# Nanobody variants against a Bacteroidota DUF6970 domain-containing protein

Target, the DUF6970 domain-containing protein: MKPWSFITVLSLLVVISCKKEDGLPKDIPDCLRQTIETAKQNEYGIEEVVEYEYQGQIVYAHTPSSKIADAATPIYDVTCNYVCSVGGFGGPMISQCNGENFFDKAIKKRVIWTR

Starting nanobody (VHH), numbered sequentially along the chain: QVQLVESGGGLVQAGGSLRLSCAASGIIFSIQEEGWYRQAPGKERELVAGIFVNDSTTYYADSVKGRFTISRDNAKNTVYLQMNSLKPEDTAVYYCAAIQFDPDVKLYWGQGTQVTVSS

In silico complex, binder last:
Amino acid sequence: MKPWSFITVLSLLVVISCKKEDGLPKDIPDCLRQTIETAKQNEYGIEEVVEYEYQGQIVYAHTPSSKIADAATPIYDVTCNYVCSVGGFGGPMISQCNGENFFDKAIKKRVIWTR
Amino acid sequence: QVQLVESGGGLVQAGGSLRLSCAASGIIFSIQEEGWYRQAPGKERELVAGIFVNDSTTYYADSVKGRFTISRDNAKNTVYLQMNSLKPEDTAVYYCAAIQFDPDVKLYWGQGTQVTVSS
């Protein structure tokens, strides 16, 4: 029996699993990895992704490039759902994080990626 | 991917009113904030007013507080600037702007609409 000489399917799975490490930690959400891979294709946009602990949860801050005037820093959870943001057209002190400054309350864990 | 189209500019006498509109179209999900900027001849572009999509929080430049009101119609994806008690110094090109999280951070500008306030 030629068991899986047609295991090219398995080889394809291996290729998919090895496709993009890019120096990123293995233990980040797949959706975040995709976000970072997309950001790398742009000249600017997200400049840095940092992992925080906030209100008992792991979240990711997507720091925008300084080339985007008056931009905000969105915060996403481990399923890549929007949680809140800080900054915007009104300046860096504006908050959509329940009236509090995210960076004063959150505990920085590690830098996931920097452009 | 996002187009912003302003309308409602024109010539008005001092003390008059105008209402500007900015319609957003294209791939408009995840727009988080919209705002109005203006640029007078020989001056830098300046913020006039902003509004957050999710909680409707607004803010205004000091020079327009009490006279201008920003609002948003979510069903039409349109933001408005109601300008009352207009002064000659309000003469400028007014630009709509939007911040989108998709999943990158993007900033969009409209083409601008002229507002001219005569004495």

All structures and binding outcomes here are computed predictions, and none has been measured.

## F52L + L107D

The model suggests that F52L + L107D leaves affinity far lower than that of the starting design, the first reference. Binder Phe52 in CDR2 lies against target Ile94 and Gln96, and Leu107 in CDR3 against target Ile68 and Phe89. The variant has no reliable pose, plausibly because leucine offers less surface than the ring and aspartate brings charge into a nonpolar contact.

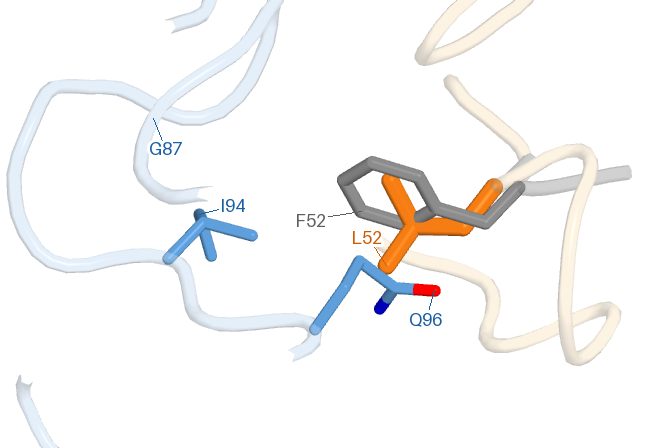
F52L laid onto the reference pose near Gly87, Ile94 and Gln96, with the old side chain gray, the new one orange and target residues blue. Only one of the repeated predictions is pictured each time, with dashes for its possible hydrogen bonds; the text counts only contacts that most of the models share.

## E33I + I99G

Note on E33I + I99G: predicted binding drops sharply. Glu33 in CDR1 touches target Gly88 and Phe89 and hydrogen-bonds to the Phe89 backbone, while Ile99 in CDR3 also rests on Phe89. Isoleucine cannot make that bond and glycine has no side chain, which may explain why no convincing complex forms.

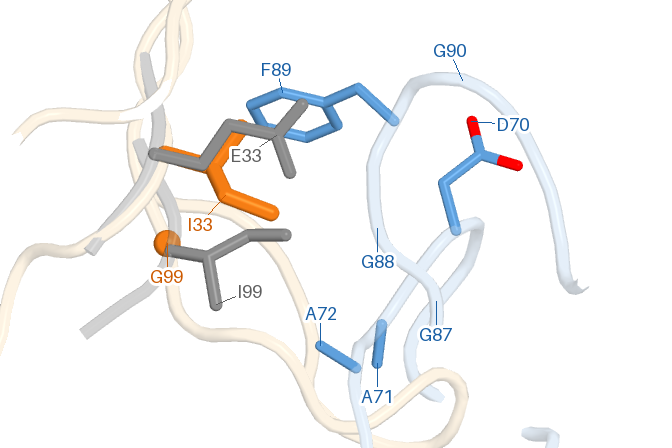
E33I + I99G laid onto the reference pose near target Asp70 to Ala72 and Gly87 to Gly90.

## P103L + D104L

The P103L + D104L variant's affinity is estimated to be lower than the reference's. In CDR3, Pro103 sits against target Thr35, and Asp104 hydrogen-bonds to target Asn42 and the Ile46 backbone. Leu103 only grazes Thr35 and Ile46, and Leu104 meets Ala39 instead, apparently a poor exchange for the polar bonds.

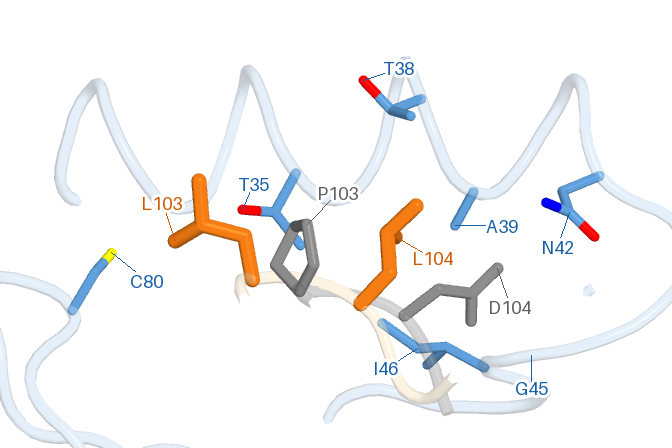
P103L + D104L beside target Thr35, Ala39, Asn42 and Ile46.

## N54S + D104S

N54S + D104S makes predicted binding much weaker. Asn54 in CDR2 hydrogen-bonds to target Gln96, and Asp104 holds the target's Asn42 and Ile46. Serine is polar but may be too short to reach these partners, although without a dependable pose this remains a guess.

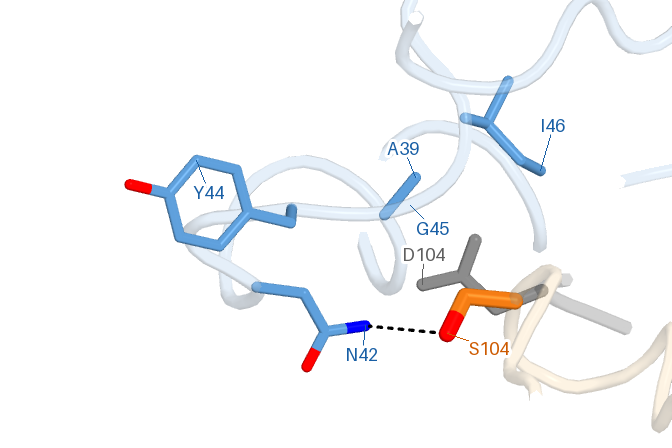
D104S beside target Ala39, Asn42 and Tyr44 to Ile46.

## F52Y + A97I

The model suggests that F52Y + A97I leaves affinity higher than before. Tyr52 keeps the ring's contacts with target Ile94 and Gln96 and adds hydrogen bonds to the backbone of Gly87, Phe89 and Gly90, a loop whose glycines leave it accessible to a hydroxyl. Ile97 in CDR3 meets target Phe89 as alanine did, with more hydrocarbon. Binder Glu33 also gains target Ala71 and Ala72, while Tyr37 loses Phe89. Both mutations enter the reference, and either may contribute.

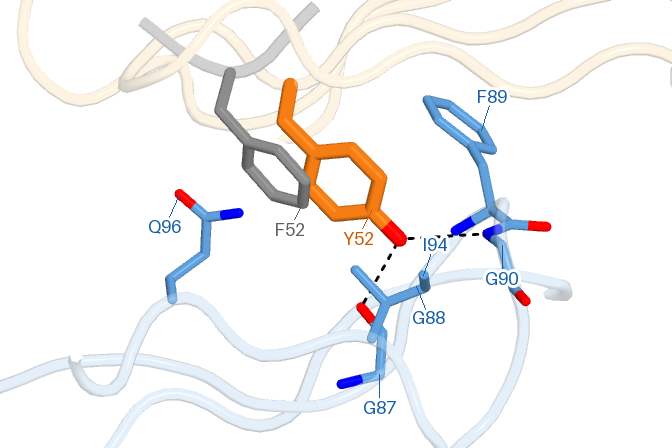
F52Y beside target Gly87 to Gly90, Ile94 and Gln96.

## I97V + F101Y

Note on I97V + F101Y: modelled binding goes down steeply, and no trustworthy pose emerges. Valine shortens the side chain facing target Phe89. Phe101 in CDR3 lies against target Ala72 and Pro74, where an added hydroxyl may lack room or a partner. Small changes evidently can matter here.

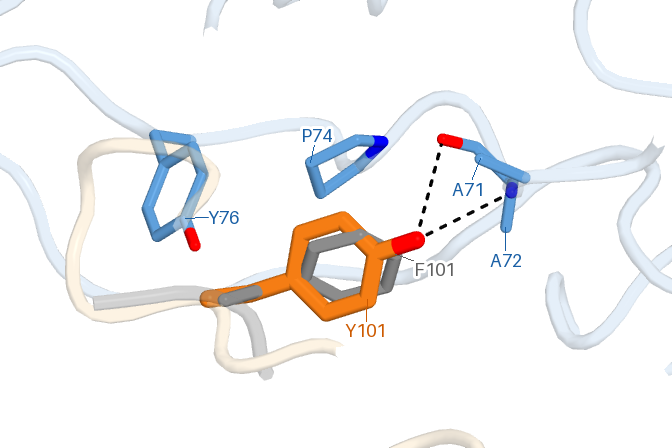
F101Y beside target Ala71, Ala72, Pro74 and Tyr76.

## E33Q + V105I

The E33Q + V105I variant's affinity is estimated to be far higher than the reference's. Gln33 keeps the hydrogen bond to the target's Ala72 backbone and trades the one to Phe89 for one to the Asp70 backbone. Its amide can donate as well as accept, and it removes a negative charge near Asp70.

In CDR3, Val105 touches target Gly45, Pro64 and Ile68. Ile105 loses a backbone bond to Asn42 but also reaches Ile46, His62 and Pro74, seemingly filling this largely nonpolar pocket better. Binder Asp102 gains a bond to target Tyr76, while Tyr52 loses its bond to Gly90. The pair becomes the reference.

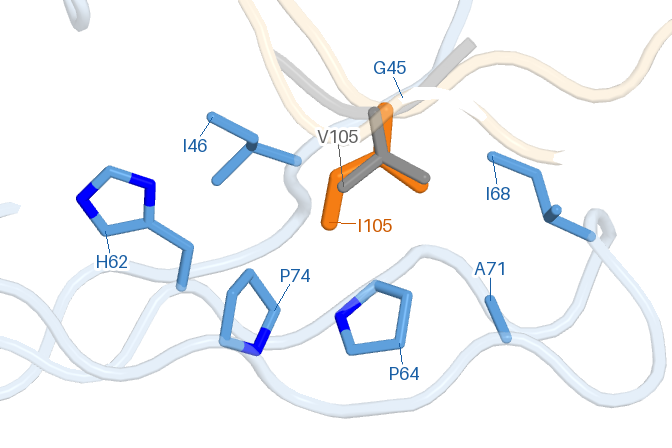
V105I among target Gly45, Ile46, His62, Pro64, Ile68 and Pro74.

## G50A + P103H

G50A + P103H makes computed binding much weaker. Gly50 in CDR2 only brushes target Phe89, whereas Ala50 presses against it. His103 leaves proline's contact with target Thr38 for Tyr76 and Cys80. Binder Gln33 switches its backbone partners from Asp70 and Ala72 to Gly87 and Phe89, suggesting that the new contacts come at the cost of a shifted interface.

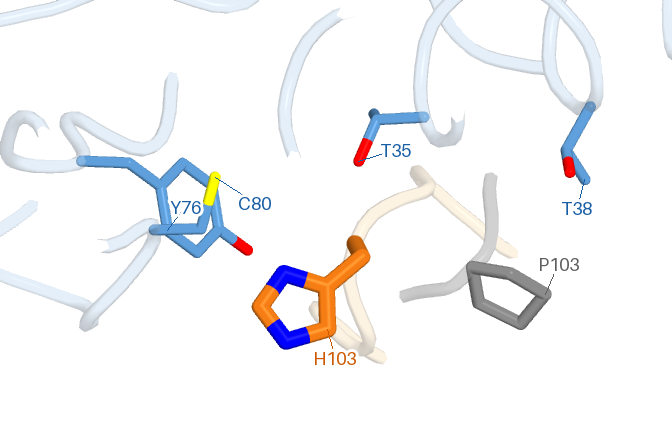
P103H beside target Thr35, Thr38, Tyr76 and Cys80.

## Q33F + I51W

The model suggests that Q33F + I51W leaves affinity far lower than before, with no credible pose. Phenylalanine cannot reproduce Gln33's bonds to the target backbone at Asp70 and Ala72. Ile51 in CDR2 has little contact with target Phe89, so tryptophan may instead disturb the nanobody's own packing.

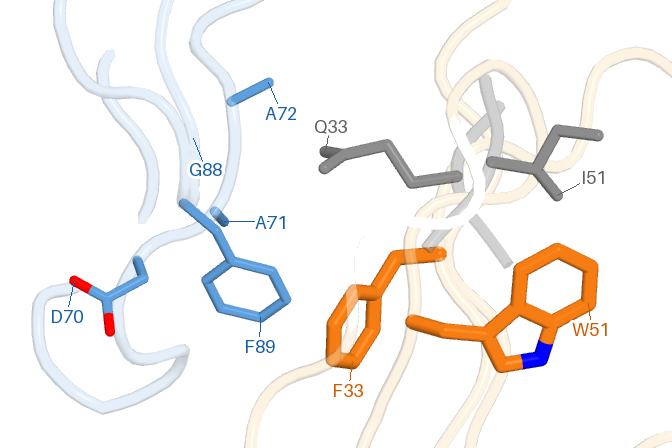
Q33F + I51W near target Asp70 to Ala72, Gly88 and Phe89.

## Y52K + I99L

Note on Y52K + I99L: predicted binding falls a long way. Lys52 bonds to the target backbone at Ser85 and Ile94, but gives up tyrosine's bonds to Gly87 and Phe89 and its contacts with Phe89 and Gln96. Leu99 touches target Ala71 just as Ile99 does. The lost ring is the likelier cause, though binder Asp102 also releases target Tyr76.

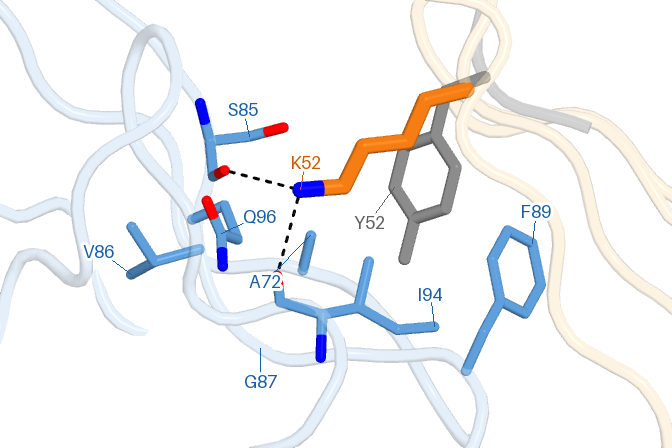
Y52K near target Ser85, Gly87, Phe89, Ile94 and Gln96.

## G50D + D104N

The G50D + D104N variant's affinity is estimated to be far below the reference's. Asp50 puts a charge against target Phe89, and binder Tyr52 loses its hold on Phe89 and Ile94. Asn104 bonds to the target backbone at Tyr44 and Ile46 but lacks aspartate's bond to Asn42 and its contacts with Ala39 and Gly45. Either site could be responsible.

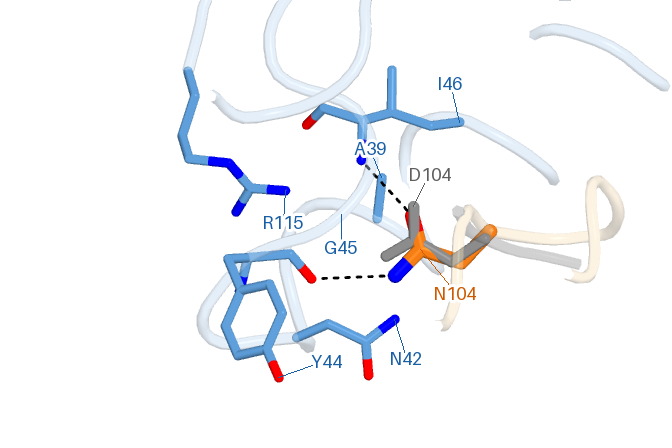
D104N near target Ala39, Asn42, Tyr44, Ile46 and Arg115.

## I51P + I97L

I51P + I97L makes predicted binding much weaker. Pro51 stays as marginal to target Phe89 as isoleucine, while Leu97 loses steady contact with the target. Binder Tyr52 lets go of target Gly87, Ile94 and Gln96. Proline may distort the adjoining backbone, and leucine's different branching may fit Phe89 poorly.

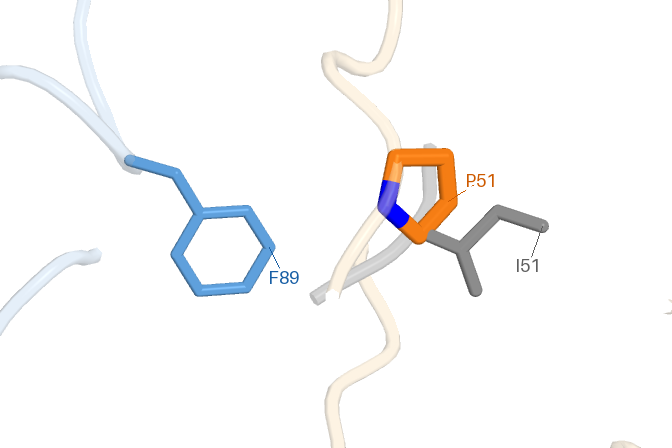
I51P near target Phe89.

## Y52F + I105V

The model suggests that Y52F + I105V, which restores the starting residues at both sites, leaves affinity far lower than before. Phe52 still touches target Phe89, Ile94 and Gln96, but without a hydroxyl it loses the bonds to the Gly87 and Phe89 backbone. Val105 keeps target Pro64, Ile68 and Pro74 and loses Gly45, Ile46 and His62. The hydroxyl, the extra carbon or both appear to matter.

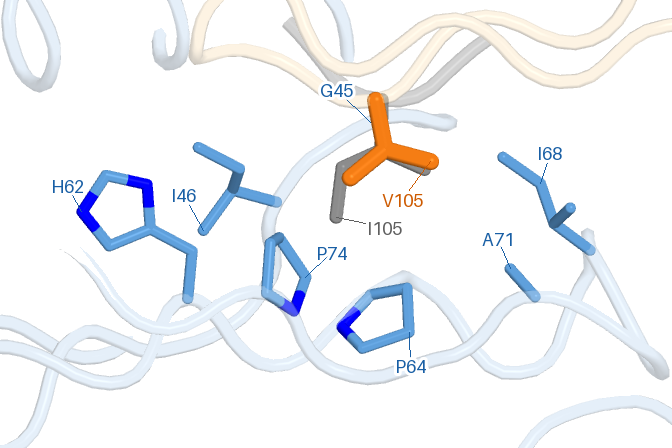
I105V among target Gly45, Ile46, His62, Pro64, Ile68 and Pro74.

## G50R + N54D

Note on G50R + N54D: computed binding goes down heavily. Arg50 lies against target Phe89, and Asp54 loses the faint contact that Asn54 now has with target Tyr82. As in the Ala50 variant, binder Gln33 comes away from target Asp70, Ala71 and Ala72, hinting that a side chain at position 50 crowds this region.

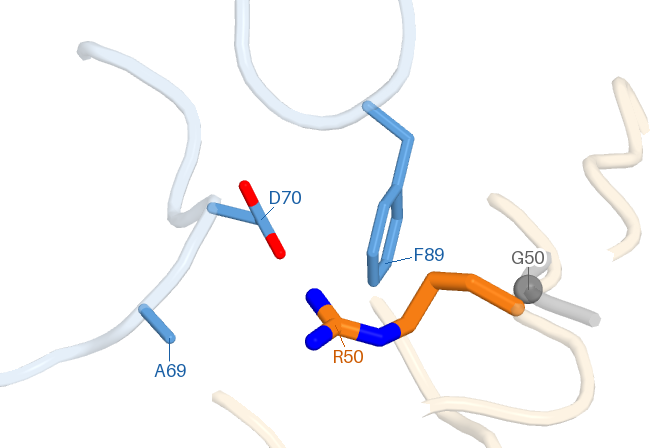
G50R near target Ala69, Asp70 and Phe89.

## I51L + N54K

The I51L + N54K variant's affinity is estimated to be close to the reference's. Leu51 skims target Phe89 as isoleucine does. Lys54 makes fuller contact with target Tyr82 than asparagine, with no evident benefit. Both positions seem peripheral, and neither mutation is kept.

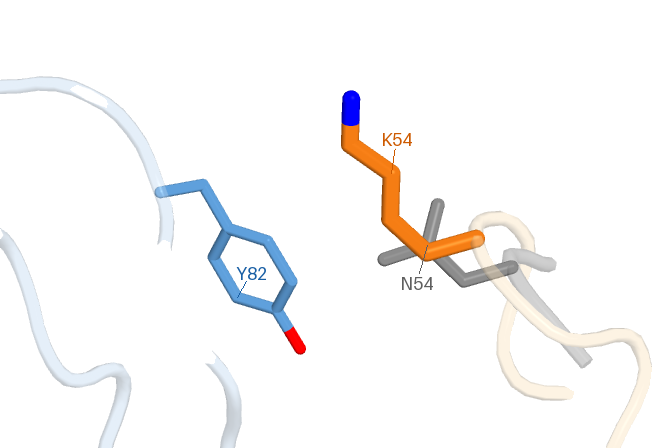
N54K beside target Tyr82.

## Q32L + F101I

Q32L + F101I makes predicted binding stronger. Gln32 in CDR1 has no steady target contact, while Leu32 lightly touches Ala72, Tyr82, Ser85 and Gln96. Ile101 retains phenylalanine's contacts with target Pro74 and Tyr82 and drops Ser85. Its backbone now hydrogen-bonds to target Tyr76, as binder Asp102 loses its own bond there. The smaller side chain may let CDR3 settle, but the contacts do not clearly explain the gain. Both mutations join the reference.

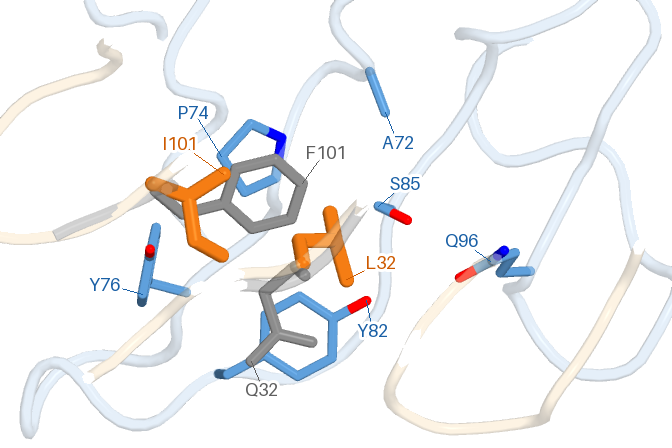
Q32L + F101I near target Ala72, Pro74, Tyr76, Tyr82 and Ser85.

## Q33V + Y52V

The model suggests that Q33V + Y52V leaves affinity far lower than before, and the complex cannot be placed reliably. Short, nonpolar valine can replace neither Gln33's bonds to the target backbone at Asp70 and Ala72 nor Tyr52's at Gly87 and Phe89. It also removes the ring that covers target Ile94 and Gln96.

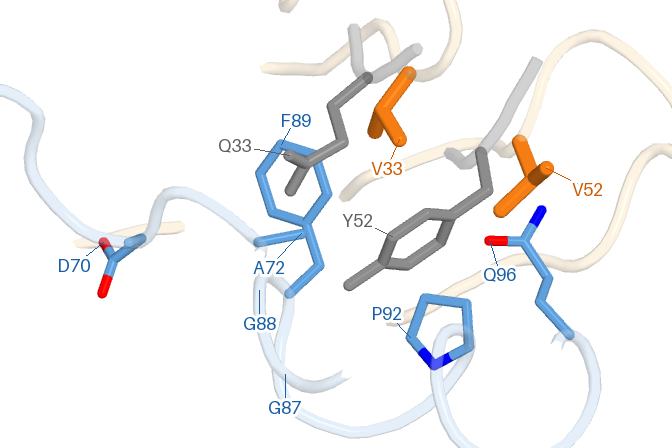
Q33V + Y52V near target Asp70, Ala72, Gly87, Phe89 and Gln96.

## L32I + G50L

Note on L32I + G50L: predicted binding drops sharply, with no well-defined pose. Leu32 makes only light contacts around target Tyr82, and isoleucine changes its branching. Leu50 adds bulk beside target Phe89. Crowding there would fit the other Gly50 variants, though each carries a second mutation.

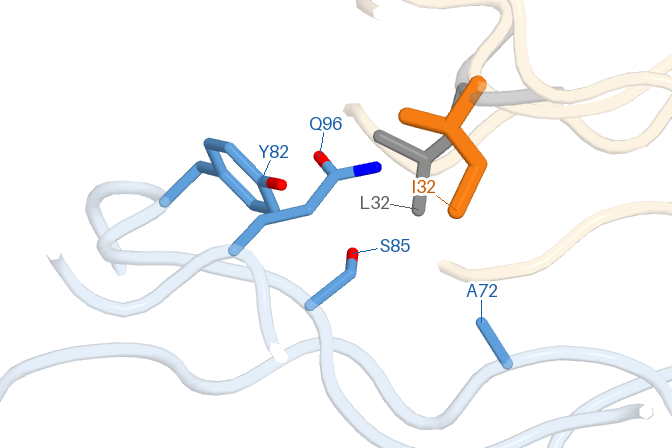
L32I near target Ala72, Tyr82, Ser85 and Gln96.

## Final design and target preferences

The best design carries Q32L + E33Q + F52Y + A97I + F101I + V105I. Its modelled interface is confident, and its predicted binding is far stronger than at the start.

Final sequence: QVQLVESGGGLVQAGGSLRLSCAASGIIFSILQEGWYRQAPGKERELVAGIYVNDSTTYYADSVKGRFTISRDNAKNTVYLQMNSLKPEDTAVYYCIAIQIDPDIKLYWGQGTQVTVSS

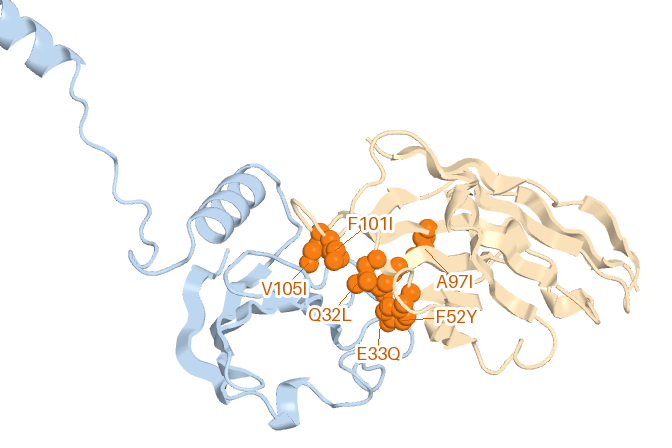
The final complex, with the target pale blue, the binder pale orange and side chains that differ from the start as orange spheres.

The predictions favor surrounding target Phe89 with nonpolar and aromatic side chains, here binder Leu47, Tyr52, Tyr59 and Ile97, while leaving glycine at position 50. Exposed target backbone suits neutral hydrogen-bonding groups: Gln33 for Asp70 and Ala72, and Tyr52 for Gly87 and Phe89. Binder Tyr37 adds a bond to target Asp70.

In CDR3, they favor Ile105 in the pocket around target Ile46, Pro64 and Ile68, with Leu107 against Ile68, Ile99 against Ala71 and Ile101 against Pro74 and Tyr82. Pro103 suits target Thr38, and Asp104 supplies the bonds to Asn42 and the Ile46 backbone. Leu32 accompanies a gain, and positions 51 and 54 tolerate leucine and lysine together.

The models disfavor variants that add a side chain at position 50, put a nonpolar residue at 33, remove the ring at 52, replace Ile97, Pro103 or Asp104, or put a charge at 107. Because every variant pairs two mutations, each single-position preference remains an inference.